Side-chain swaps in an antibody Fv against a phosphopantetheine attachment site

The target is a phosphopantetheine attachment site from Actinomycetes, its residues written without a prefix: MNARAVVRACLDLPQLLDRIGDTDDLVTHGVNSGEIVRIALKCEEHLGRMLTDDELAELSTVHAIGLLIGGEHFVAQPDTAA

The starting Fv, numbered sequentially along its heavy (H:) and light (L:) chains, is: VH: QVQLQESGPGLVKPSETLSLTCTVSGFDVSSYNSHWVRQAPGKGLEWLGVIDKDGTTYYNTPFTSRLTISVDTSKNQFSLKLSSVTAADTAVYYCARSKISDIDHWGQGTLVTVSS VL: EIVLTQSPDFQSVTPKEKVTITCRASQSVIFWLHWYQQKPDQSPKLLIKHIDVLESGIPSRFSGSGSGTDFTLTINSLEAEDAATYYCQQVQNNIYTFGQGTKLEIK

A model of the two together, with the target as the first chain:
């Protein structure tokens, strides 16, 4: 699953994403609260469950969304750095 | 087609256990969250509890000591047991499902009367 | 425990009017808030999910809005078939709660 494609599908103006890097904060770069909710719903649909409060707080960048939907092992061990 | 159908006794004596079964078709019970909701005559909806697709149960606070929800995946069914019933438990009981949090399909409901 | 309080409890309405039903939560709700319609002698039916997303097959005259503790169901041009009781529902910590319901009747 491509995180950038997910975010683009949730934006009222998909072209906005062309100006947003993977580590840029979505809200400060013009993504509104309704668009963040759509992203969250797509993430829930992919995961097949409700997001946790911590996961909701982490929907701030394309990179963080990618870790959430692409990293099955990420959820269990946040401090197990390599 | 997605269907849920409640079955069980329509009359239960006070202090006994109310027992209902929901038979589902058009989907696997193991792929969805399975809910019980009731509605006393002339009143609103009251959520009783859920067994989620991984088998974890969550019960509404007033019912935690009396309610058991279980699933039988081989029969494509899930069940409700409510112990120590009183007249206050008289209601239409609905079984229902959700994929994540929105309850998108409901049974027709079955009236259970608790009467001495 | 989160409590959902709907207003009004009951409303007598005329066809083609705009109708607004409110749902107030005792604590902030993020987006797990849904609306159900229950016609007399029928099972509830999912109407709107996640505050403002219409369920498939629901007419566009229905809409939802809100955030935080205040949520609204709107029927833009009421039809006679919309006479029903409407419930909001939320989920917090895997515990589901319904509002007490709002009954709409046609004048």
């Amino acid at each position: 699953m491509n995180a950038r494609a997910v975010v683009r599908a949730c934006l009222d103006l998909p072209q906005l994403l062309d100006r947003i890097g993977d580590t840029d904060d979505l809200v400060t770069h013009g993504v509104n609260s309704g668009e963040i909710v759509r992203i969250a719903l797509k993430c829930e649909e992919h995961l097949g469950r409700m997001l946790t409060d911590d996961e909701l707080a982490e929907l701030s960048t394309v990179h963080a969304i990618g870790l959430l939907i692409g990293g099955e092992h990420f959820v269990a061990q946040p401090d197990t750095a390599a | 087609q997605v269907q849920l159908q409640e079955s069980g006794p329509g009359l239960v004596k006070p202090s006994e256990t109310l027992s209902l079964t929901c038979t589902v078709s058009g989907f696997d019970v193991s792929s969805y969250n399975s809910h019980w909701v009731r509605q006393a005559p002339g009143k609103g909806l009251e959520w009783l509890g859920v067994i989620d697709k991984d088998g974890t149960t969550y019960y509404n606070t007033p019912f935690t000591s009396r309610l058991t929800i279980s699933v039988d995946t081989s029969k494509n069914q899930f069940s409700l047991k409510l112990s120590s019933v009183t007249a206050a438990d008289t209601a239409v009981y609905y079984c229902a499902r959700s994929k994540i949090s929105d309850i998108d399909h409901w049974g027709q409901g079955t009236l259970v009367t608790v009467s001495s | 425990e989160i409590v959902l309080t709907q207003s009004p409890d009951f409303q007598s309405v005329t066809p083609k009017e705009k109708v607004t039903i409110t749902c107030r939560a005792s604590q902030s709700v993020i987006f797990w808030l849904h609306w159900y319609q229950q016609k007399p002698d029928q099972s509830p039916k999912l109407l709107i999910k996640h505050i403002d997303v219409l369920e498939s097959g629901i007419p566009s005259r229905f809409s939802g809005s809100g955030s935080g503790t205040d949520f609204t169901l709107t029927i833009n041009s009421l039809e006679a078939e919309d006479a029903a009781t409407y419930y909001c529902q939320q989920v917090q910590n895997n515990i589901y709660t319904f509002g007490q319901g709002t009954k709409l009747e046609i004048k």

Every structure and binding outcome here comes from prediction, and none has been measured.

1. The first round applies H:I100L+L:W32F to the starting Fv, our initial working design. H:I100, in CDR-H3, rests against E44, R49 and M50, while L:W32, in CDR-L1, hydrogen-bonds to E44 and touches E44, M50, L51 and L56. When modeled, the pair appears to impair binding severely. No reliable pose emerges. Phenylalanine cannot donate the hydrogen bond, which may matter, but either swap could be responsible.

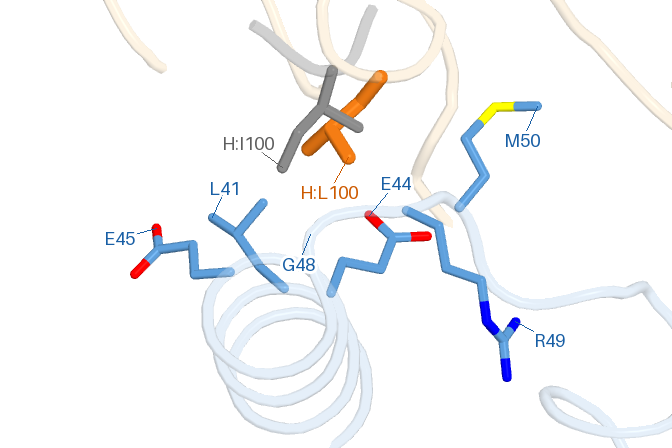
H:I100L is shown with the old side chain gray, the new one orange, and target residues including E44, R49 and M50 blue. In every panel, a dashed line is a polar contact in that particular model; the text follows the consensus of the predictions, so the two can differ.

2. H:I100E changes only the isoleucine lying against E44, R49 and M50. With this swap, the predicted complex seems far more loosely bound. Its geometry is uncertain, but a carboxylate would plausibly sacrifice nonpolar contact and repel E44.

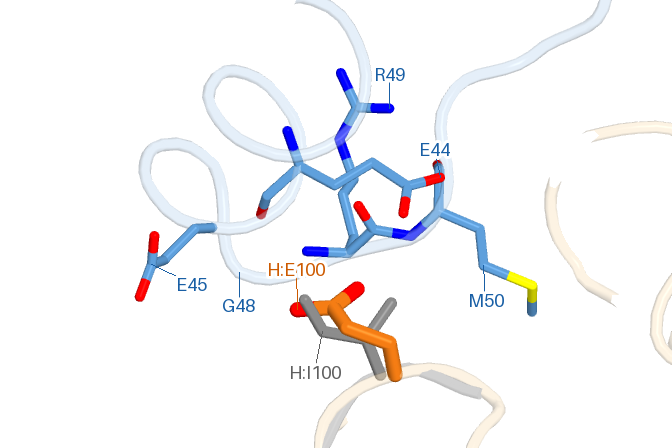
H:I100E is overlaid on the working design's pose beside target E44, R49 and M50.

3. H:S101R replaces a small CDR-H3 residue that touches M50. Should the binder carry it, affinity is predicted to fall sharply. The Fv cannot be placed with confidence, perhaps because arginine needs more room than this spot offers.

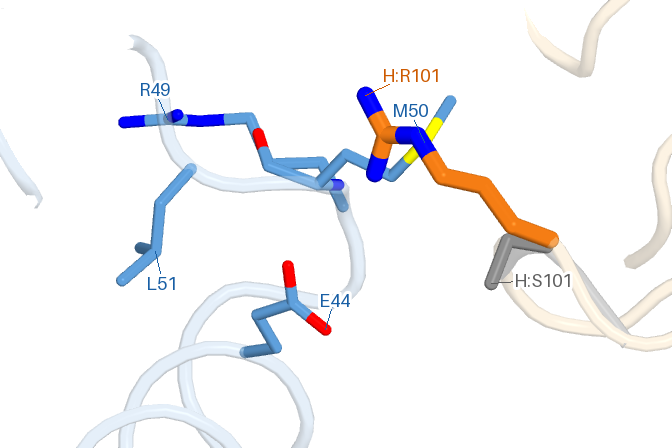
H:S101R is overlaid on the working design's pose near target E44, R49, M50 and L51.

4. L:F31E replaces the CDR-L1 ring that covers the target's helical residues V37, A40, L41, E44 and L56. What it produces in the prediction is much weaker binding. New contacts cannot be assigned, though a mostly hydrophobic patch with its own glutamate is probably a poor home for another acid.

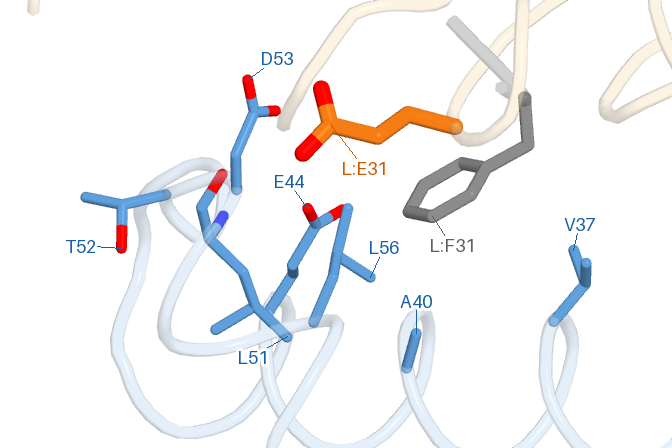
L:F31E is shown with target residues including V37, A40, E44 and L56.

5. H:I100L+L:H50I alters the isoleucine beside E44, R49 and M50, along with a CDR-L2 histidine that leans on L41. The likely effect, as computed, is that binding gets much weaker. There is no dependable pose to inspect. Both new residues are hydrophobic, suggesting that greasiness alone is not enough.

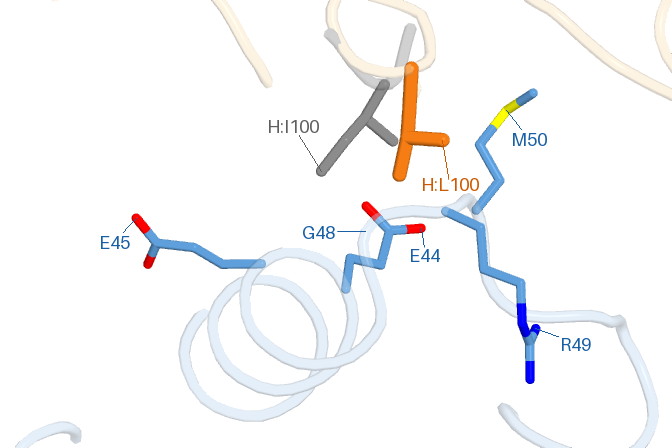
H:I100L is superimposed on the working design's pose near target E44, R49 and M50.

6. L:Y96F removes the hydroxyl from a CDR-L3 tyrosine that only grazes M50. The binder bearing it is predicted to stick to the target less well than the working design. Its placement becomes uncertain, and so marginal a contact does not explain the loss.

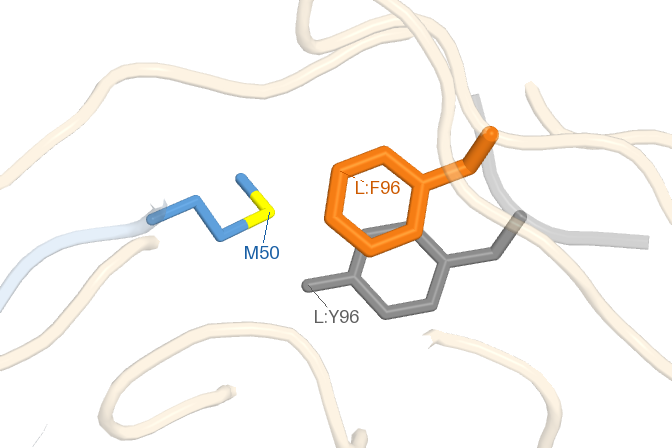
L:Y96F is shown beside target M50.

7. L:I30Y+L:H50I changes a CDR-L1 isoleucine touching L56 and the histidine touching L41. Once modeled, the combination appears to impair binding greatly. No trustworthy arrangement results. Both variants containing L:H50I fare badly, which casts suspicion on that swap without isolating it.

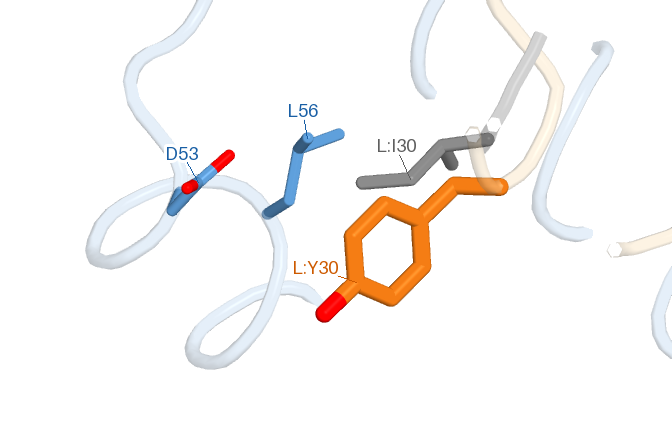
L:I30Y is shown with target D53 and L56.

8. L:N94V+L:Y96F changes two CDR-L3 residues at the fringe of M50. With both, the modeled complex seems far more loosely bound. The pose is unresolved. The drop exceeds that of L:Y96F alone, so L:N94V probably adds harm, conceivably by altering the loop's shape.

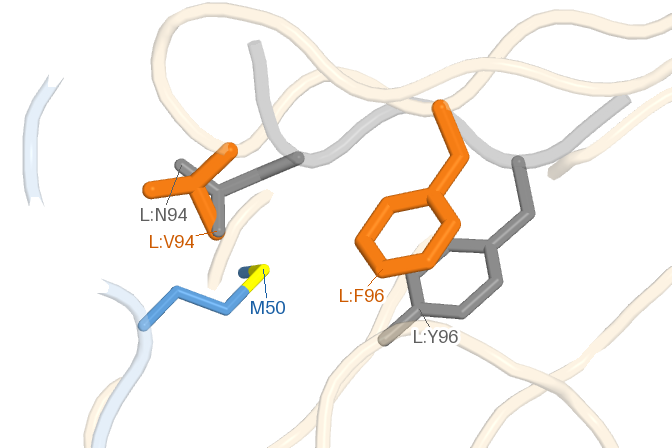
L:N94V+L:Y96F is shown near target M50.

9. L:V53D puts an acid at a CDR-L2 position with no persistent target contact. With the binder carrying it, affinity is expected to rise. The aspartate makes no lasting contact either, so the interface offers no direct explanation. L:V53D joins the working design.

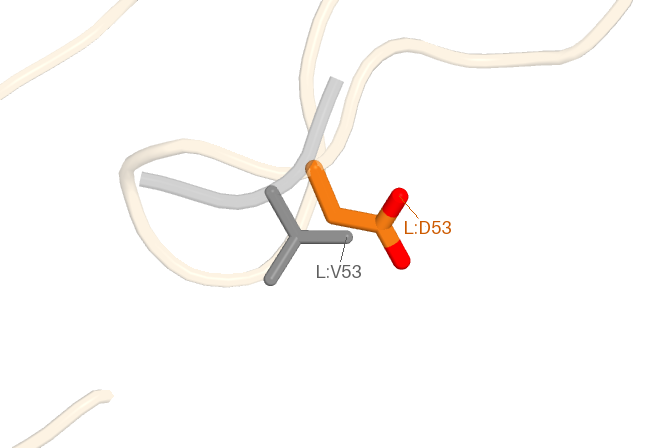
L:V53D is shown with no target residue near enough to draw.

10. H:K53L replaces a CDR-H2 lysine that hydrogen-bonds to the backbone of G48, in a target loop. What this produces is weaker predicted binding. Leucine finds no stable contact, and since its side chain cannot donate a hydrogen bond, the missing link to G48 is the probable cause.

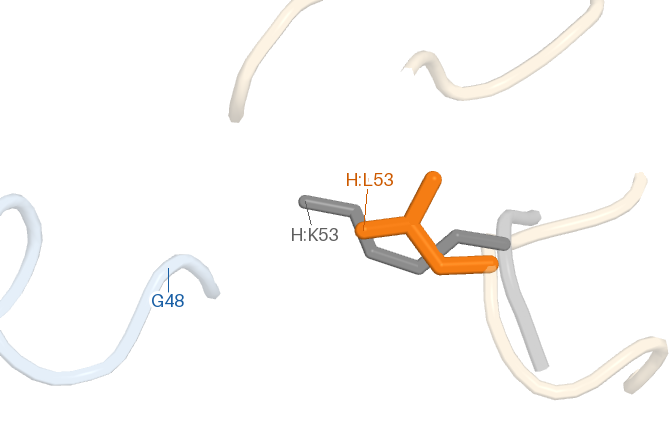
H:K53L is shown with target G48.

11. H:I100L+L:F31I changes both the contact with E44, R49 and M50 and the ring over V37, A40, L41, E44 and L56. The expected effect is that binding gets far weaker. No convincing pose is found. Isoleucine may cover the helical patch less well than a flat ring, but its share of the loss is unknown.

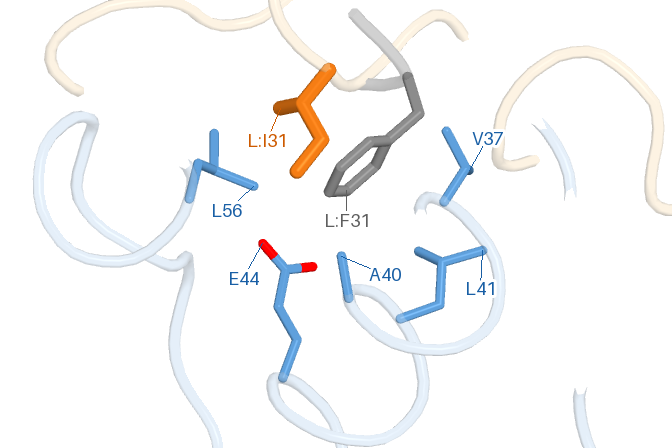
L:F31I is overlaid on the working design's pose with target V37, A40, L41, E44 and L56.

12. L:W32Y replaces the tryptophan that, in the current working design, hydrogen-bonds to E44 and lies against E44, M50 and L56. The binder bearing it is predicted to hold the target less well. Tyrosine keeps the E44 and M50 interactions and adds a hydrogen bond to the L51 backbone, but loses L56, while L:F31 loses its contact with E44. The larger ring's coverage seems worth more than an extra polar bond.

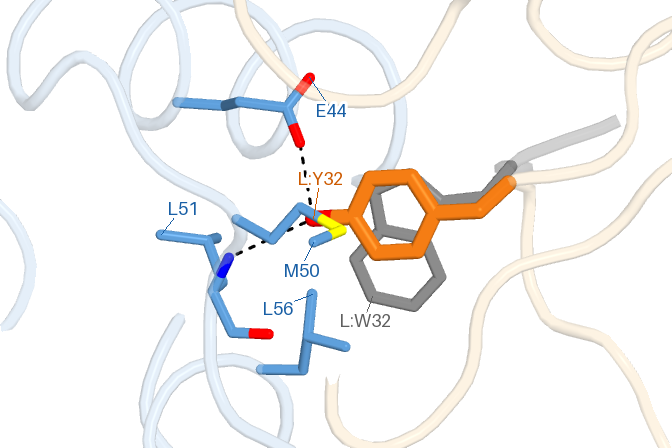
L:W32Y is shown among target E44, M50, L51 and L56.

13. H:S101I puts a branched hydrophobe in place of the serine next to M50. As modeled, it appears to impair binding heavily. No clear binding mode remains. Since arginine and isoleucine both do badly despite their different chemistry, size may be the constraint.

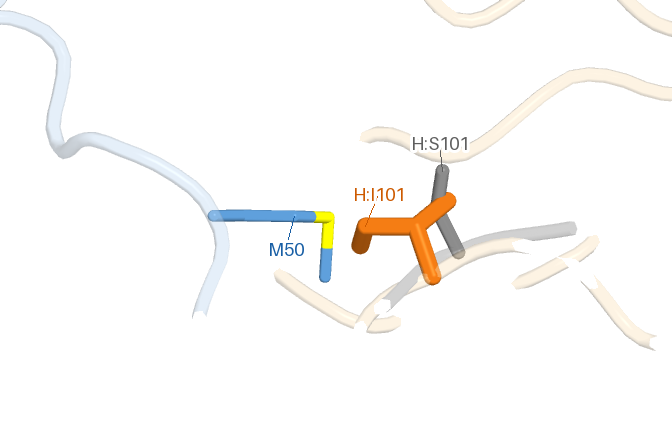
H:S101I is superimposed on the working design's pose beside target M50.

14. H:D28S+L:F31Y changes a CDR-H1 aspartate with no consistent target contact and the ring spanning V37, A40, L41, E44 and L56. With this pair, the computed complex seems more tightly bound. Tyrosine retains those contacts and adds a hydrogen bond to E44, while H:S28 stays unengaged. That bond is a plausible reason, although neither swap is tested alone. Both enter the working design.

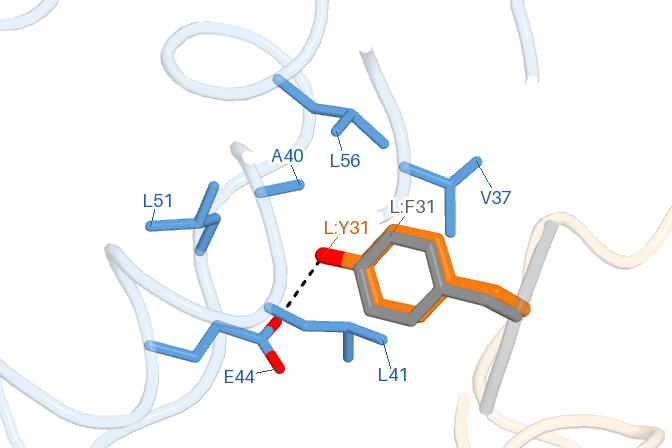
L:F31Y is shown with target residues including V37, L41, E44 and L56.

15. H:K53Q+L:W32R replaces the lysine bonded to the G48 backbone and the tryptophan that bonds to E44 and also contacts M50, L51 and L56. Should the binder carry both, its predicted affinity falls. Glutamine preserves the G48 bond. Arginine forms a salt bridge with E44, touches M50 and hydrogen-bonds to the L51 backbone, but gives up the packing against E44, L51 and L56. As in round 12, polar gains may not repay lost coverage, though H:K53Q could contribute.

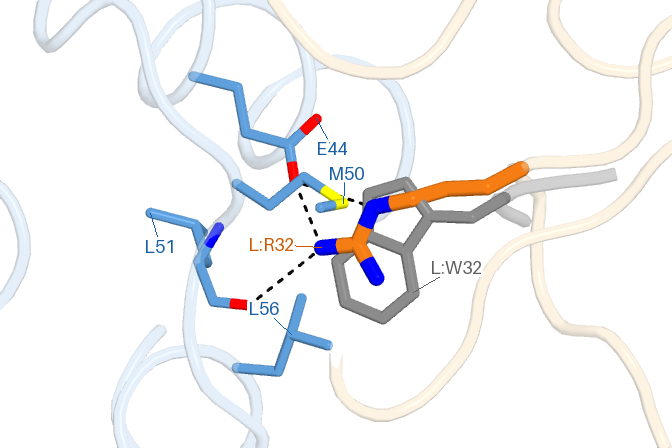
L:W32R is shown among target E44, M50, L51 and L56.

16. L:Q92R replaces a CDR-L3 glutamine that has no regular partner on the target. What it produces in the model is tighter binding. Arginine forms a salt bridge with the target's D53, and H:I100 gains contact with G48. The long, positive side chain probably helps by reaching an unused acid without sacrificing existing contacts. The working design takes up L:Q92R.

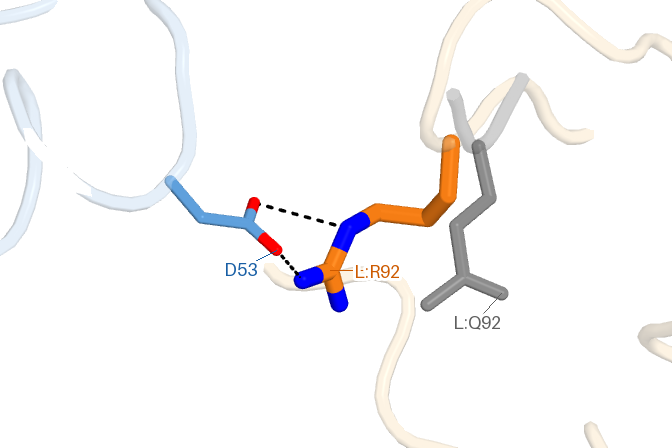
L:Q92R is shown with target D53.

17. H:I100L, on its own, replaces the isoleucine now nestled against E44, G48, R49 and M50. The predicted effect is that binding gets weaker. Leucine keeps the other contacts but loses M50, suggesting that isoleucine's branch near the backbone fits this loop better. The same mismatch may have contributed in rounds 1, 5 and 11.

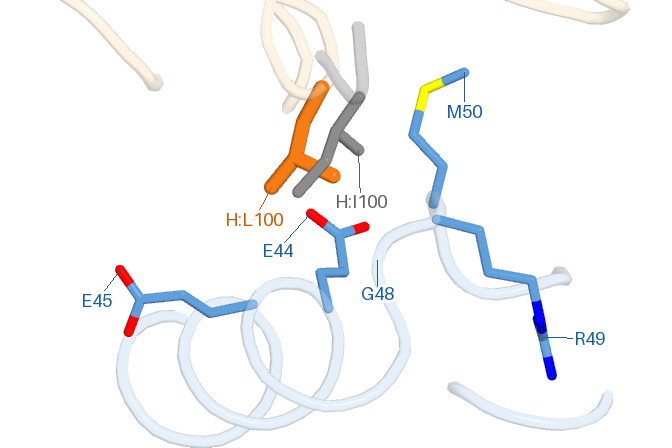
H:I100L is shown with target residues including E44, G48, R49 and M50.

The best design overall carries H:D28S+L:F31Y+L:V53D+L:Q92R. It is predicted to bind far better than the starting Fv, with moderate confidence in the modeled interface. Its sequence is: VH: QVQLQESGPGLVKPSETLSLTCTVSGFSVSSYNSHWVRQAPGKGLEWLGVIDKDGTTYYNTPFTSRLTISVDTSKNQFSLKLSSVTAADTAVYYCARSKISDIDHWGQGTLVTVSS VL: EIVLTQSPDFQSVTPKEKVTITCRASQSVIYWLHWYQQKPDQSPKLLIKHIDDLESGIPSRFSGSGSGTDFTLTINSLEAEDAATYYCQQVRNNIYTFGQGTKLEIK

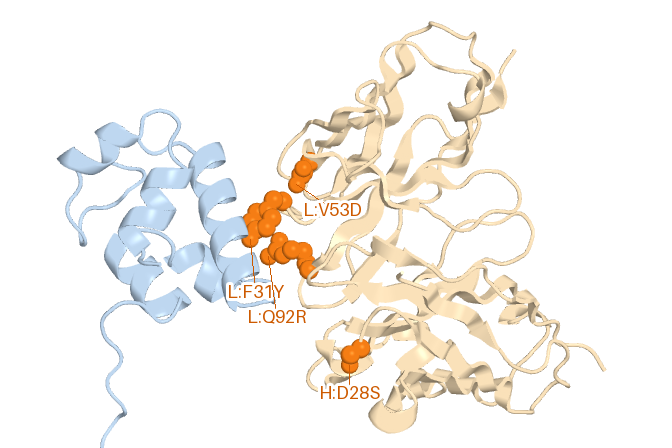
The whole final complex is shown with the target pale blue, the binder pale orange, and side chains that differ from the start as orange spheres.

Against this target, the predictions favor a binder that surrounds E44 and M50 with closely fitting side chains. Two aromatic hydrogen-bond donors engage E44: tyrosine at L:31, which covers V37, A40, L41 and L56, and tryptophan at L:32, which reaches M50, L51 and L56. The target loop from G48 to M50 is best met by isoleucine at H:100, a small residue such as serine at H:101, and a donor such as lysine at H:53. L:V91 adds contact with M50, L:H50 meets L41, and arginine at L:92 pairs with the target's D53. Aspartate at L:53 is also favored, for reasons the contacts do not reveal.

The predictions argue against acids at L:31 or H:100, leucine at H:53 or H:100, bulk at H:101, and trading the broad ring of L:W32 for extra polar bonds. They also favor leaving L:N94 and L:Y96 in place, however lightly those residues touch the target.